Side-chain swaps in a minibinder against a transcription-repair-coupling factor domain

The target is a Planctomycetota protein containing a transcription-repair-coupling factor C-terminal domain; the sequence may be just one domain of it. Its site is a mostly helical surface beside a short strand, mixing hydrophobic and charged side chains.

Target sequence: MLEDELNDLFGRICPEVQKLLELAEIRILASAAGMRAITLNGNDIVFSLEKDNSKKVIDIFAKAPGKLRIPDPLTAYIRLESKYLEPDTICAVLRKMLRKKG

Starting minibinder, 89 residues: SKEEIFKSIKRYFGIDKSELEQLEAGNLVIKVPPMSELEYKVASYEVKISALELYLKENPDSEEAEKVKEVLEYFKEKHKEYKEKLAKQ

Predicted starting complex, target first:
């Protein structure tokens, strides 16, 4: 059986637990990527970085589903379409962006 | 119980249901300190295993019980795998 099918069943049986674990994963991955904060501001996801990591920032956001802006070395904005602003979709997007190969 | 599962999540990750409410209200804030990715994997499978064991205890005659047992065996295998990786560093 594919791992995705097994994980999908868990998410249907225990949806609140799955959502909390996904949020925990995002926190771990964001911290490992050098991010101090992620916030939502209207249609933007705002990323605050601990230090200037311009190559890492470009790699993380290379295929983000939205328009990237970097107004200064420690801040990145991604403007999302409203369909991506739903809580479950935001988590999926963030996990995909922040995961390394692996 | 379900409350014990949520308490475990709070203990491991510092996250509770109020943070889900914040996310649904459009607020997401990352808070340190982080655990390592391996530590996350081990803890998350412990939570998942406990959640499915509770489901089977409360729903012994569920039509999905056999599939849930299959998922539970998979999670136990993954938990063992990540515990061994964590022990090796």
């Amino acid at each position: 059986m594919l791992e995705d099918e097994l994980n999908d069943l868990f998410g249907r049986i225990c949806p609140e637990v799955q959502k909390l674990l996904e949020l925990a994963e995002i926190r771990i991955l964001a911290s490992a990527a050098g991010m101090r904060a992620i916030t939502l501001n209207g249609n933007d996801i705002v990323f605050s970085l601990e230090k200037d990591n311009s190559k890492k920032v470009i790699d993380i956001f290379a295929k983000a589903p939205g328009k990237l802006r970097i107004p200064d070395p420690l801040t990145a904005y991604i403007r999302l379409e409203s369909k991506y602003l739903e809580p479950d979709t935001i988590c999926a997007v963030l996990r995909k962006m922040l995961r390394k190969k692996g | 119980s379900k409350e014990e599962i949520f308490k475990s999540i709070k203990r491991y990750f510092g996250i509770d249901k109020s943070e889900l409410e914040q996310l649904e209200a459009g607020n997401l804030v990352i808070k340190v300190p982080p655990m390592s990715e391996l530590e996350y994997k081990v803890a998350s499978y412990e939570v998942k295993i406990s959640a499915l064991e509770l489901y089977l205890k409360e729903n012994p005659d569920s039509e999905e019980a056999e599939k849930v047992k299959e998922v539970l065996e998979y999670f136990k295998e993954k938990h063992k795998e990540y515990k061994e990786k964590l022990a090796k560093q």

All structures and binding effects here are computed rather than measured, and may be mistaken. Swaps are always in the binder, and each mutant is built on and compared with the running best, initially the starting design.

Mutant 1. Once tyrosine replaces Phe6 and alanine replaces Val68, the binder is predicted to be neither tighter nor weaker. Tyr6, in the first helix, keeps target Leu20 and hydrogen-bonds to target Glu16. Ala68, in the fourth, only grazes target Ile13, which valine rested against. Neither swap is kept.

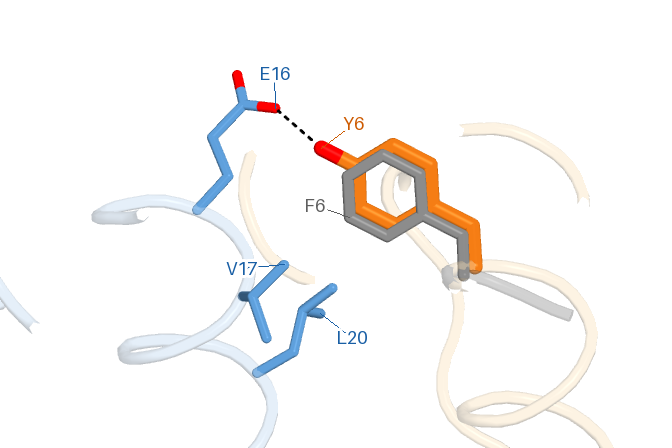
Tyrosine in place of Phe6 near target Glu16, Val17 and Leu20, with the old side chain gray, the new one orange and target residues blue. The close-ups each come from a single predicted structure, whose polar contacts are dashed; only those that persist from model to model count as bonds in the text.

Mutant 2. With tryptophan in place of Ile15 and arginine in place of Tyr40, predicted affinity decreases sharply. Tyr40, in the third helix, lies against target Ala24, Glu25 and Ile28 and hydrogen-bonds to the target's Leu21 backbone. Arginine retains only Ile28, reaching target Ser31 and Ala32 instead. Trp15, in a loop, loses target Leu20, and the pose shifts. Either swap could be responsible, and both are dropped.

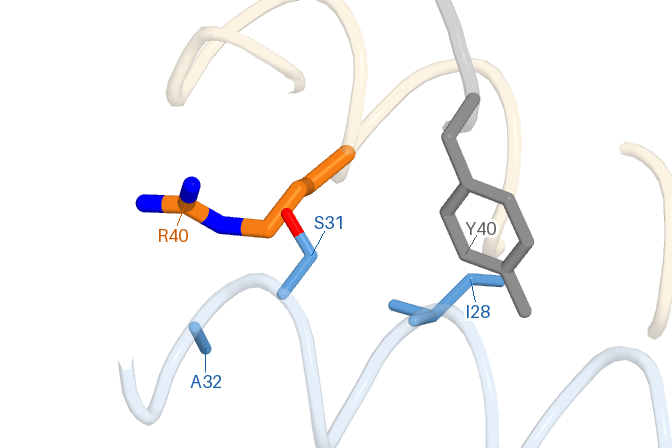
Arginine in place of Tyr40 near target Ile28, Ser31 and Ala32, with the old binder laid onto the new pose.

Mutant 3. Computed affinity with arginine in place of Glu19 and lysine in place of Glu24 turns out essentially unchanged. These second-helix swaps remove a salt bridge to target Arg27 and loosen contact with target Pro87, suggesting that neither glutamate is essential. The running best stands.

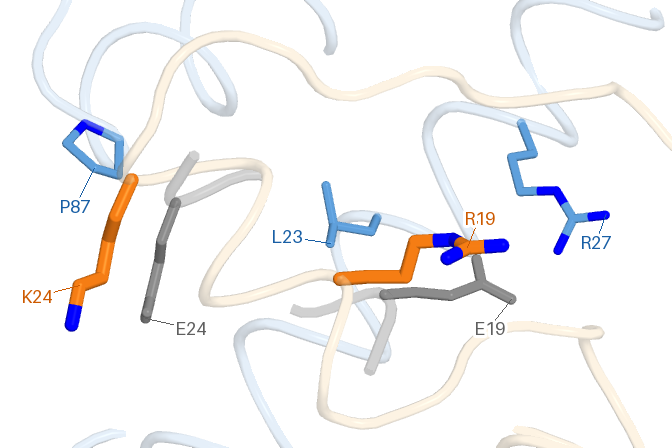
Arginine in place of Glu19 and lysine in place of Glu24, with target Leu23, Arg27 and Pro87.

Mutant 4. With proline in place of Leu23 and glycine in place of Glu24, modelled engagement of the target persists at about the same level. Both positions let go of target Pro87, so the original side chains apparently gain little there. Neither swap is kept.

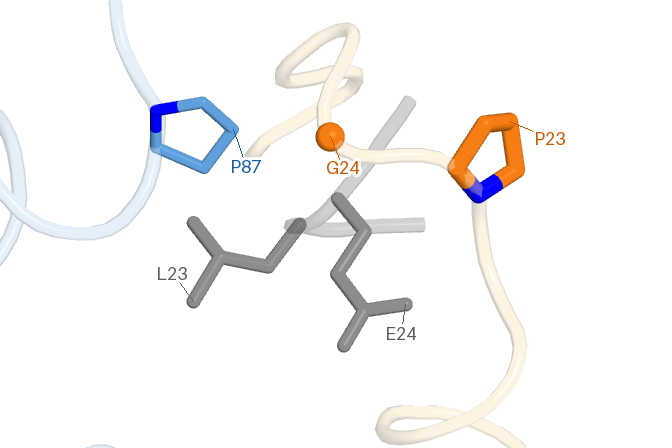
Proline in place of Leu23 and glycine in place of Glu24 near target Pro87, with the old binder laid onto the new pose.

Mutant 5. Take asparagine in place of Tyr40 and tryptophan in place of Leu52. The pair is predicted to hurt binding badly. Asn40 holds only target Ile28, while Trp52, in the same helix, keeps target Phe10 and adds target Leu9. Losing the ring at 40 is the likelier cause, though tryptophan's bulk may contribute. Both are dropped.

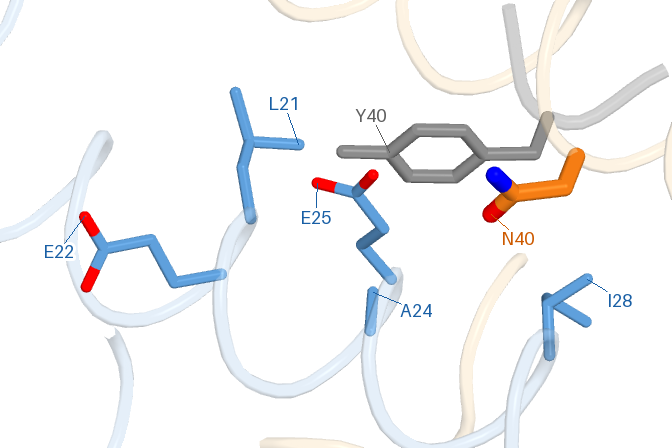
Asparagine in place of Tyr40, with target Leu21, Ala24, Glu25 and Ile28.

Mutant 6. Once phenylalanine replaces both Leu23 and Pro33, the binder becomes tighter in the prediction. Where leucine reached only target Pro87, Phe23 also meets target Leu23, Ile90 and Cys91, a hydrophobic patch suited to a broad ring. In a loop, Phe33 gains a backbone hydrogen bond with target Arg27, possibly because it has the amide hydrogen proline lacks. Either may help, and both enter the running best.

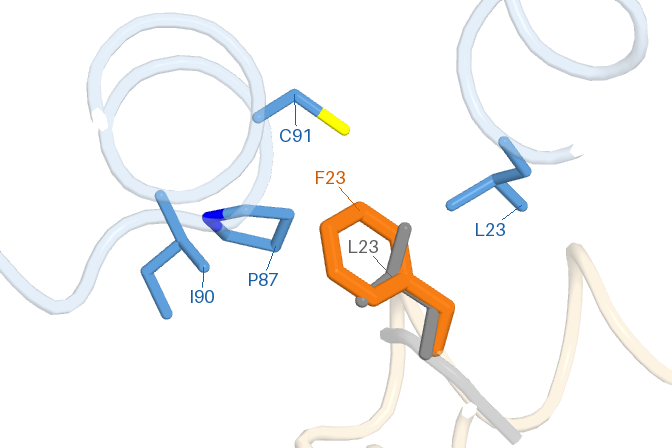
Phenylalanine in place of Leu23, with target Leu23, Pro87, Ile90 and Cys91.

Mutant 7. With asparagine in place of Gly14 and valine in place of Ser36, predicted affinity is maintained. Both sit in loops. Position 14 bonds to target Arg27 through its backbone, which asparagine preserves, and position 36 gives up only a glancing contact with target Ile28. Neither is kept.

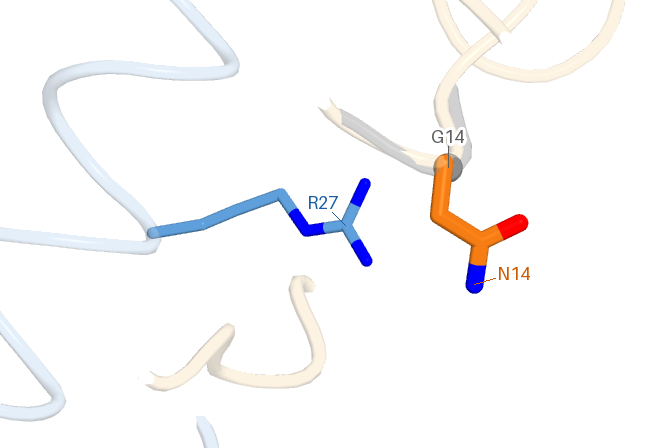
Asparagine in place of Gly14, with target Arg27.

Mutant 8. Expected affinity with tryptophan in place of Ile5 and glutamine in place of Phe6 comes out about level. Isoleucine merely brushed target Val17, whereas Trp5 covers target Glu16, Val17 and Leu20. Gln6 largely withdraws from that patch, so one ring may be standing in for another. The running best stands.

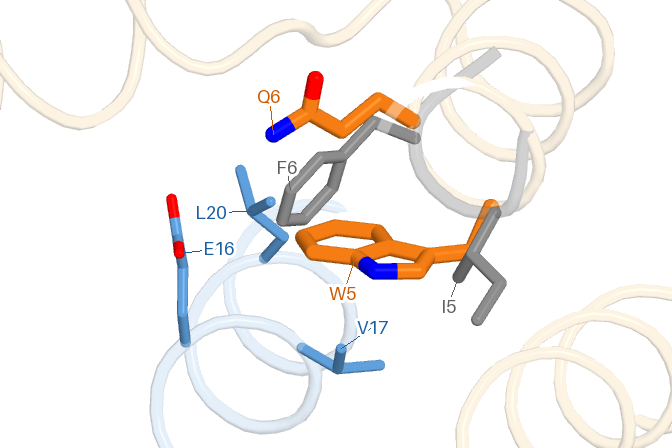
Tryptophan in place of Ile5 and glutamine in place of Phe6, with target Glu16, Val17 and Leu20.

Mutant 9. With tyrosine in place of Phe6 and leucine in place of Ile15, modelled engagement holds steady. Tyr6 again bonds to target Glu16, but the binder's Lys2 loses its salt bridge there. Leu15 trades target Leu20 for target Ala24. These look like even exchanges, and neither is kept.

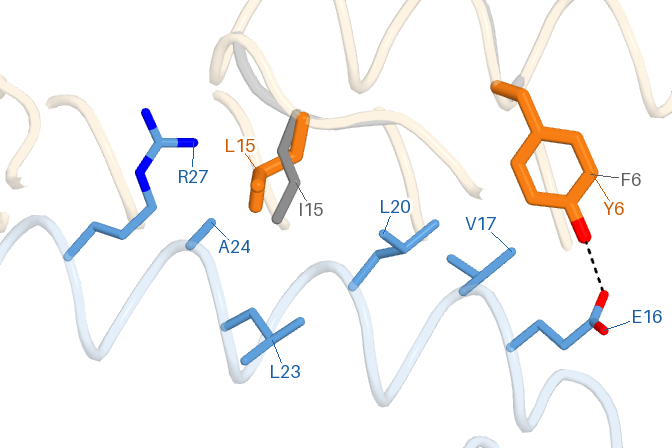
Tyrosine in place of Phe6 and leucine in place of Ile15, with target Glu16, Leu20, Leu23, Ala24 and Arg27.

Mutant 10. Consider methionine in place of Glu24 and alanine in place of Val32. Together they are predicted to help binding. Met24 settles against target Pro87, which glutamate only skimmed in the running best; a nonpolar chain plausibly suits that ring. Ala32, in a loop, loses target Met35 but keeps target Ala30, Ser31 and a backbone hydrogen bond with target Arg36. Their shares cannot be separated, and both join the running best.

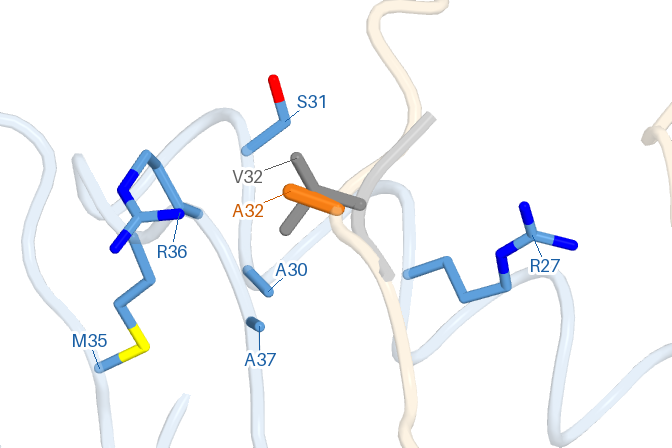
Alanine in place of Val32, with target Ala30, Ser31, Met35 and Arg36.

Mutant 11. Once arginine replaces Lys17 and isoleucine replaces Val47, the binder is expected to be about as tight as before. Arg17, in the second helix, loses lysine's salt bridge to target Glu16, which seems dispensable. Ile47, in the third, meets target Leu21 as valine did. Neither is kept.

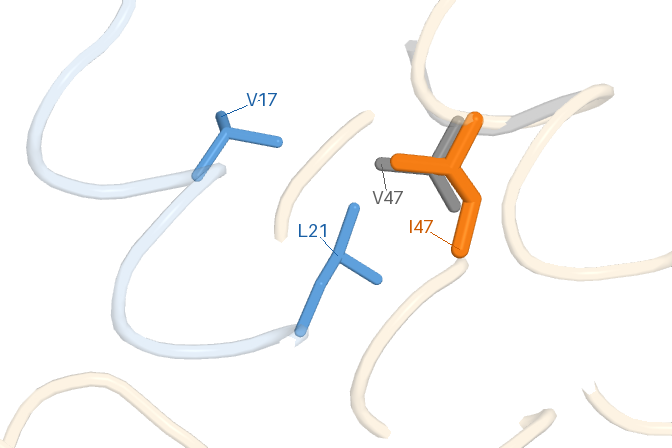
Isoleucine in place of Val47, with target Val17 and Leu21.

Mutant 12. With phenylalanine in place of Tyr40 and alanine in place of Ser44, computed affinity is maintained. Phe40 loses the hydrogen bond but still covers target Ala24, Glu25 and Ile28, and nearby Ala44 eases away from target Leu21. The ring therefore seems to matter more than the hydroxyl. The running best stands.

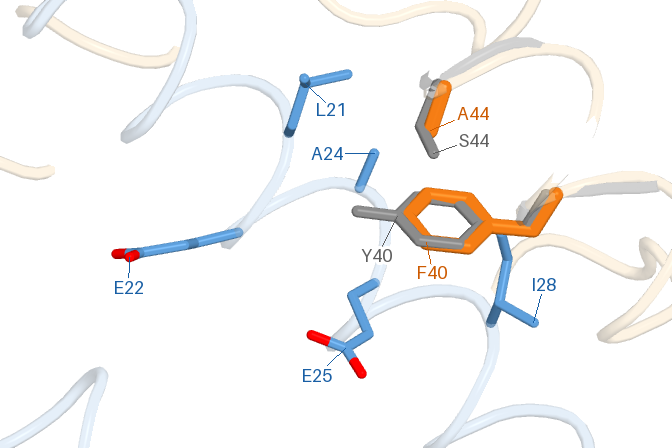
Phenylalanine in place of Tyr40 and alanine in place of Ser44, with target Leu21, Ala24, Glu25 and Ile28.

Mutant 13. Predicted affinity with valine in place of Ile5 and phenylalanine in place of Tyr40 turns out much the same. Val5, like isoleucine, only skirts target Val17. Phe40 again preserves tyrosine's packing without its hydrogen bond, supporting the same inference. Neither is kept.

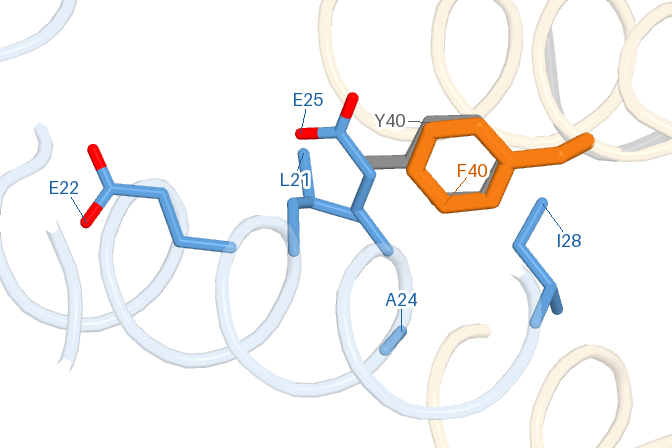
Phenylalanine in place of Tyr40, with target Leu21, Ala24, Glu25 and Ile28.

Mutant 14. With leucine in place of Phe23 and valine in place of Tyr40, modelled engagement wanes steeply. The new leucine loses target Pro87, Ile90 and Cys91, and Val40 reaches only target Ile28. Hydrophobicity alone may be insufficient at these positions, although the pair obscures which loss costs more. Both are dropped.

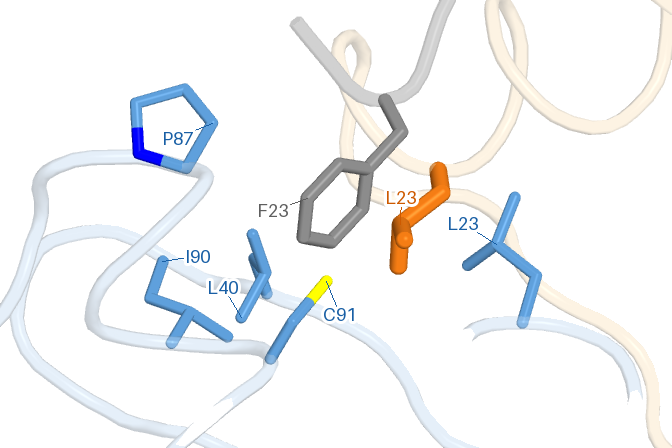
Leucine in place of Phe23, with target Leu23, Pro87, Ile90 and Cys91.

Mutant 15. Take leucine in place of Lys17 and lysine in place of Tyr74. The pair leaves predicted binding about where it is. Leu17 exchanges a salt bridge for packing against target Glu16 and Leu20. Lys74, in the fourth helix, keeps target Leu6 but loses target Glu3. Both positions appear tolerant, and the running best stands.

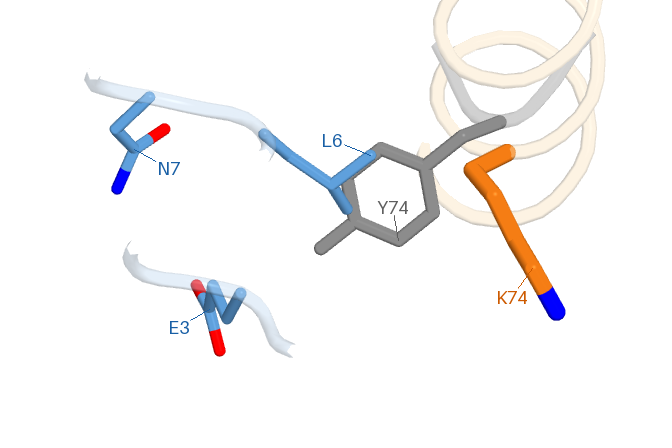
Lysine in place of Tyr74, with target Glu3, Leu6 and Asn7.

Mutant 16. Once valine replaces Ala32 and alanine replaces Phe75, the binder is predicted to be weaker. Val32 regains target Met35, while Ala75, in the fourth helix, loses target Phe10 and scarcely reaches target Leu6. The lost aromatic pairing is a plausible cause, but valine also reverses part of an earlier favorable pair. Both are dropped.

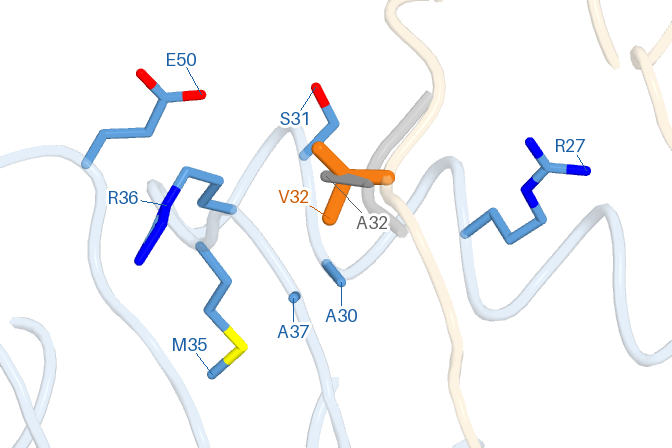
Valine in place of Ala32, with target Ala30, Ser31, Met35 and Arg36.

Mutant 17. With leucine in place of Phe23 and phenylalanine in place of Lys48, expected affinity decreases. The leucine retains only target Pro87, again pointing to the value of the ring. However, Phe48, in the third helix, may share the cost: it meets target Phe10 and Leu21 as lysine did, but the binder's Phe75 loses target Phe10. Both are dropped.

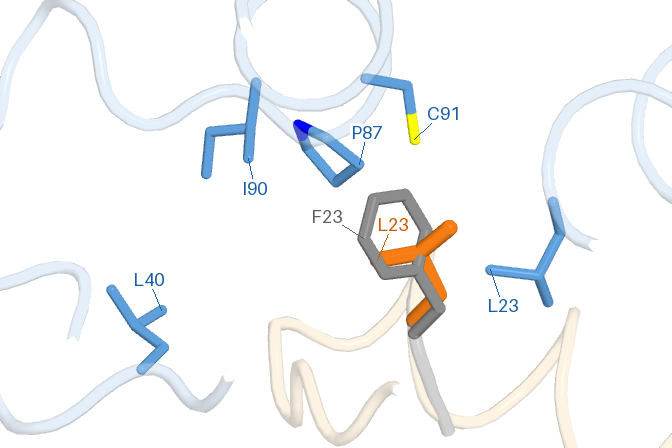
Leucine in place of Phe23, with target Leu23, Pro87, Ile90 and Cys91.

The best design overall is mutant 10, which carries Phe23, Met24, Ala32 and Phe33. It has a confidently modelled interface and is predicted to bind better than the start.

Final sequence: SKEEIFKSIKRYFGIDKSELEQFMAGNLVIKAFPMSELEYKVASYEVKISALELYLKENPDSEEAEKVKEVLEYFKEKHKEYKEKLAKQ

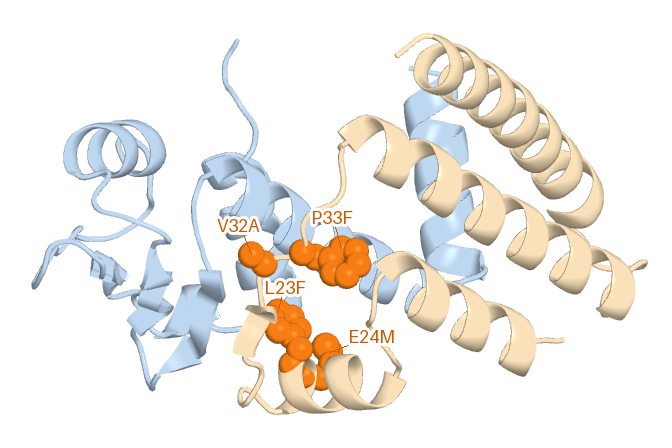
The final complex, with the target pale blue, the binder pale orange and side chains that differ from the start as orange spheres.

The predictions favor aromatic rings at two binder positions: tyrosine or phenylalanine at 40, across target Ala24, Glu25 and Ile28, and phenylalanine at 23, against target Leu23, Pro87, Ile90 and Cys91. More tentatively, they favor Phe75 against target Phe10, Met24 against target Pro87, and Ala32 and Phe33 with backbone hydrogen bonds to target Arg36 and Arg27. Every swap came paired, so these assignments are inferences.

Extra hydrogen bonding or packing at binder positions 5 and 6 brings no clear predicted gain, and the salt bridges from Lys17 and Glu19 appear expendable. The predictions argue against arginine, asparagine or valine at 40, a return to leucine at 23 and, less firmly, alanine at 75. They also suggest caution with bulky rings at 15, 48 and 52, each seen only in a mutant predicted to bind more weakly.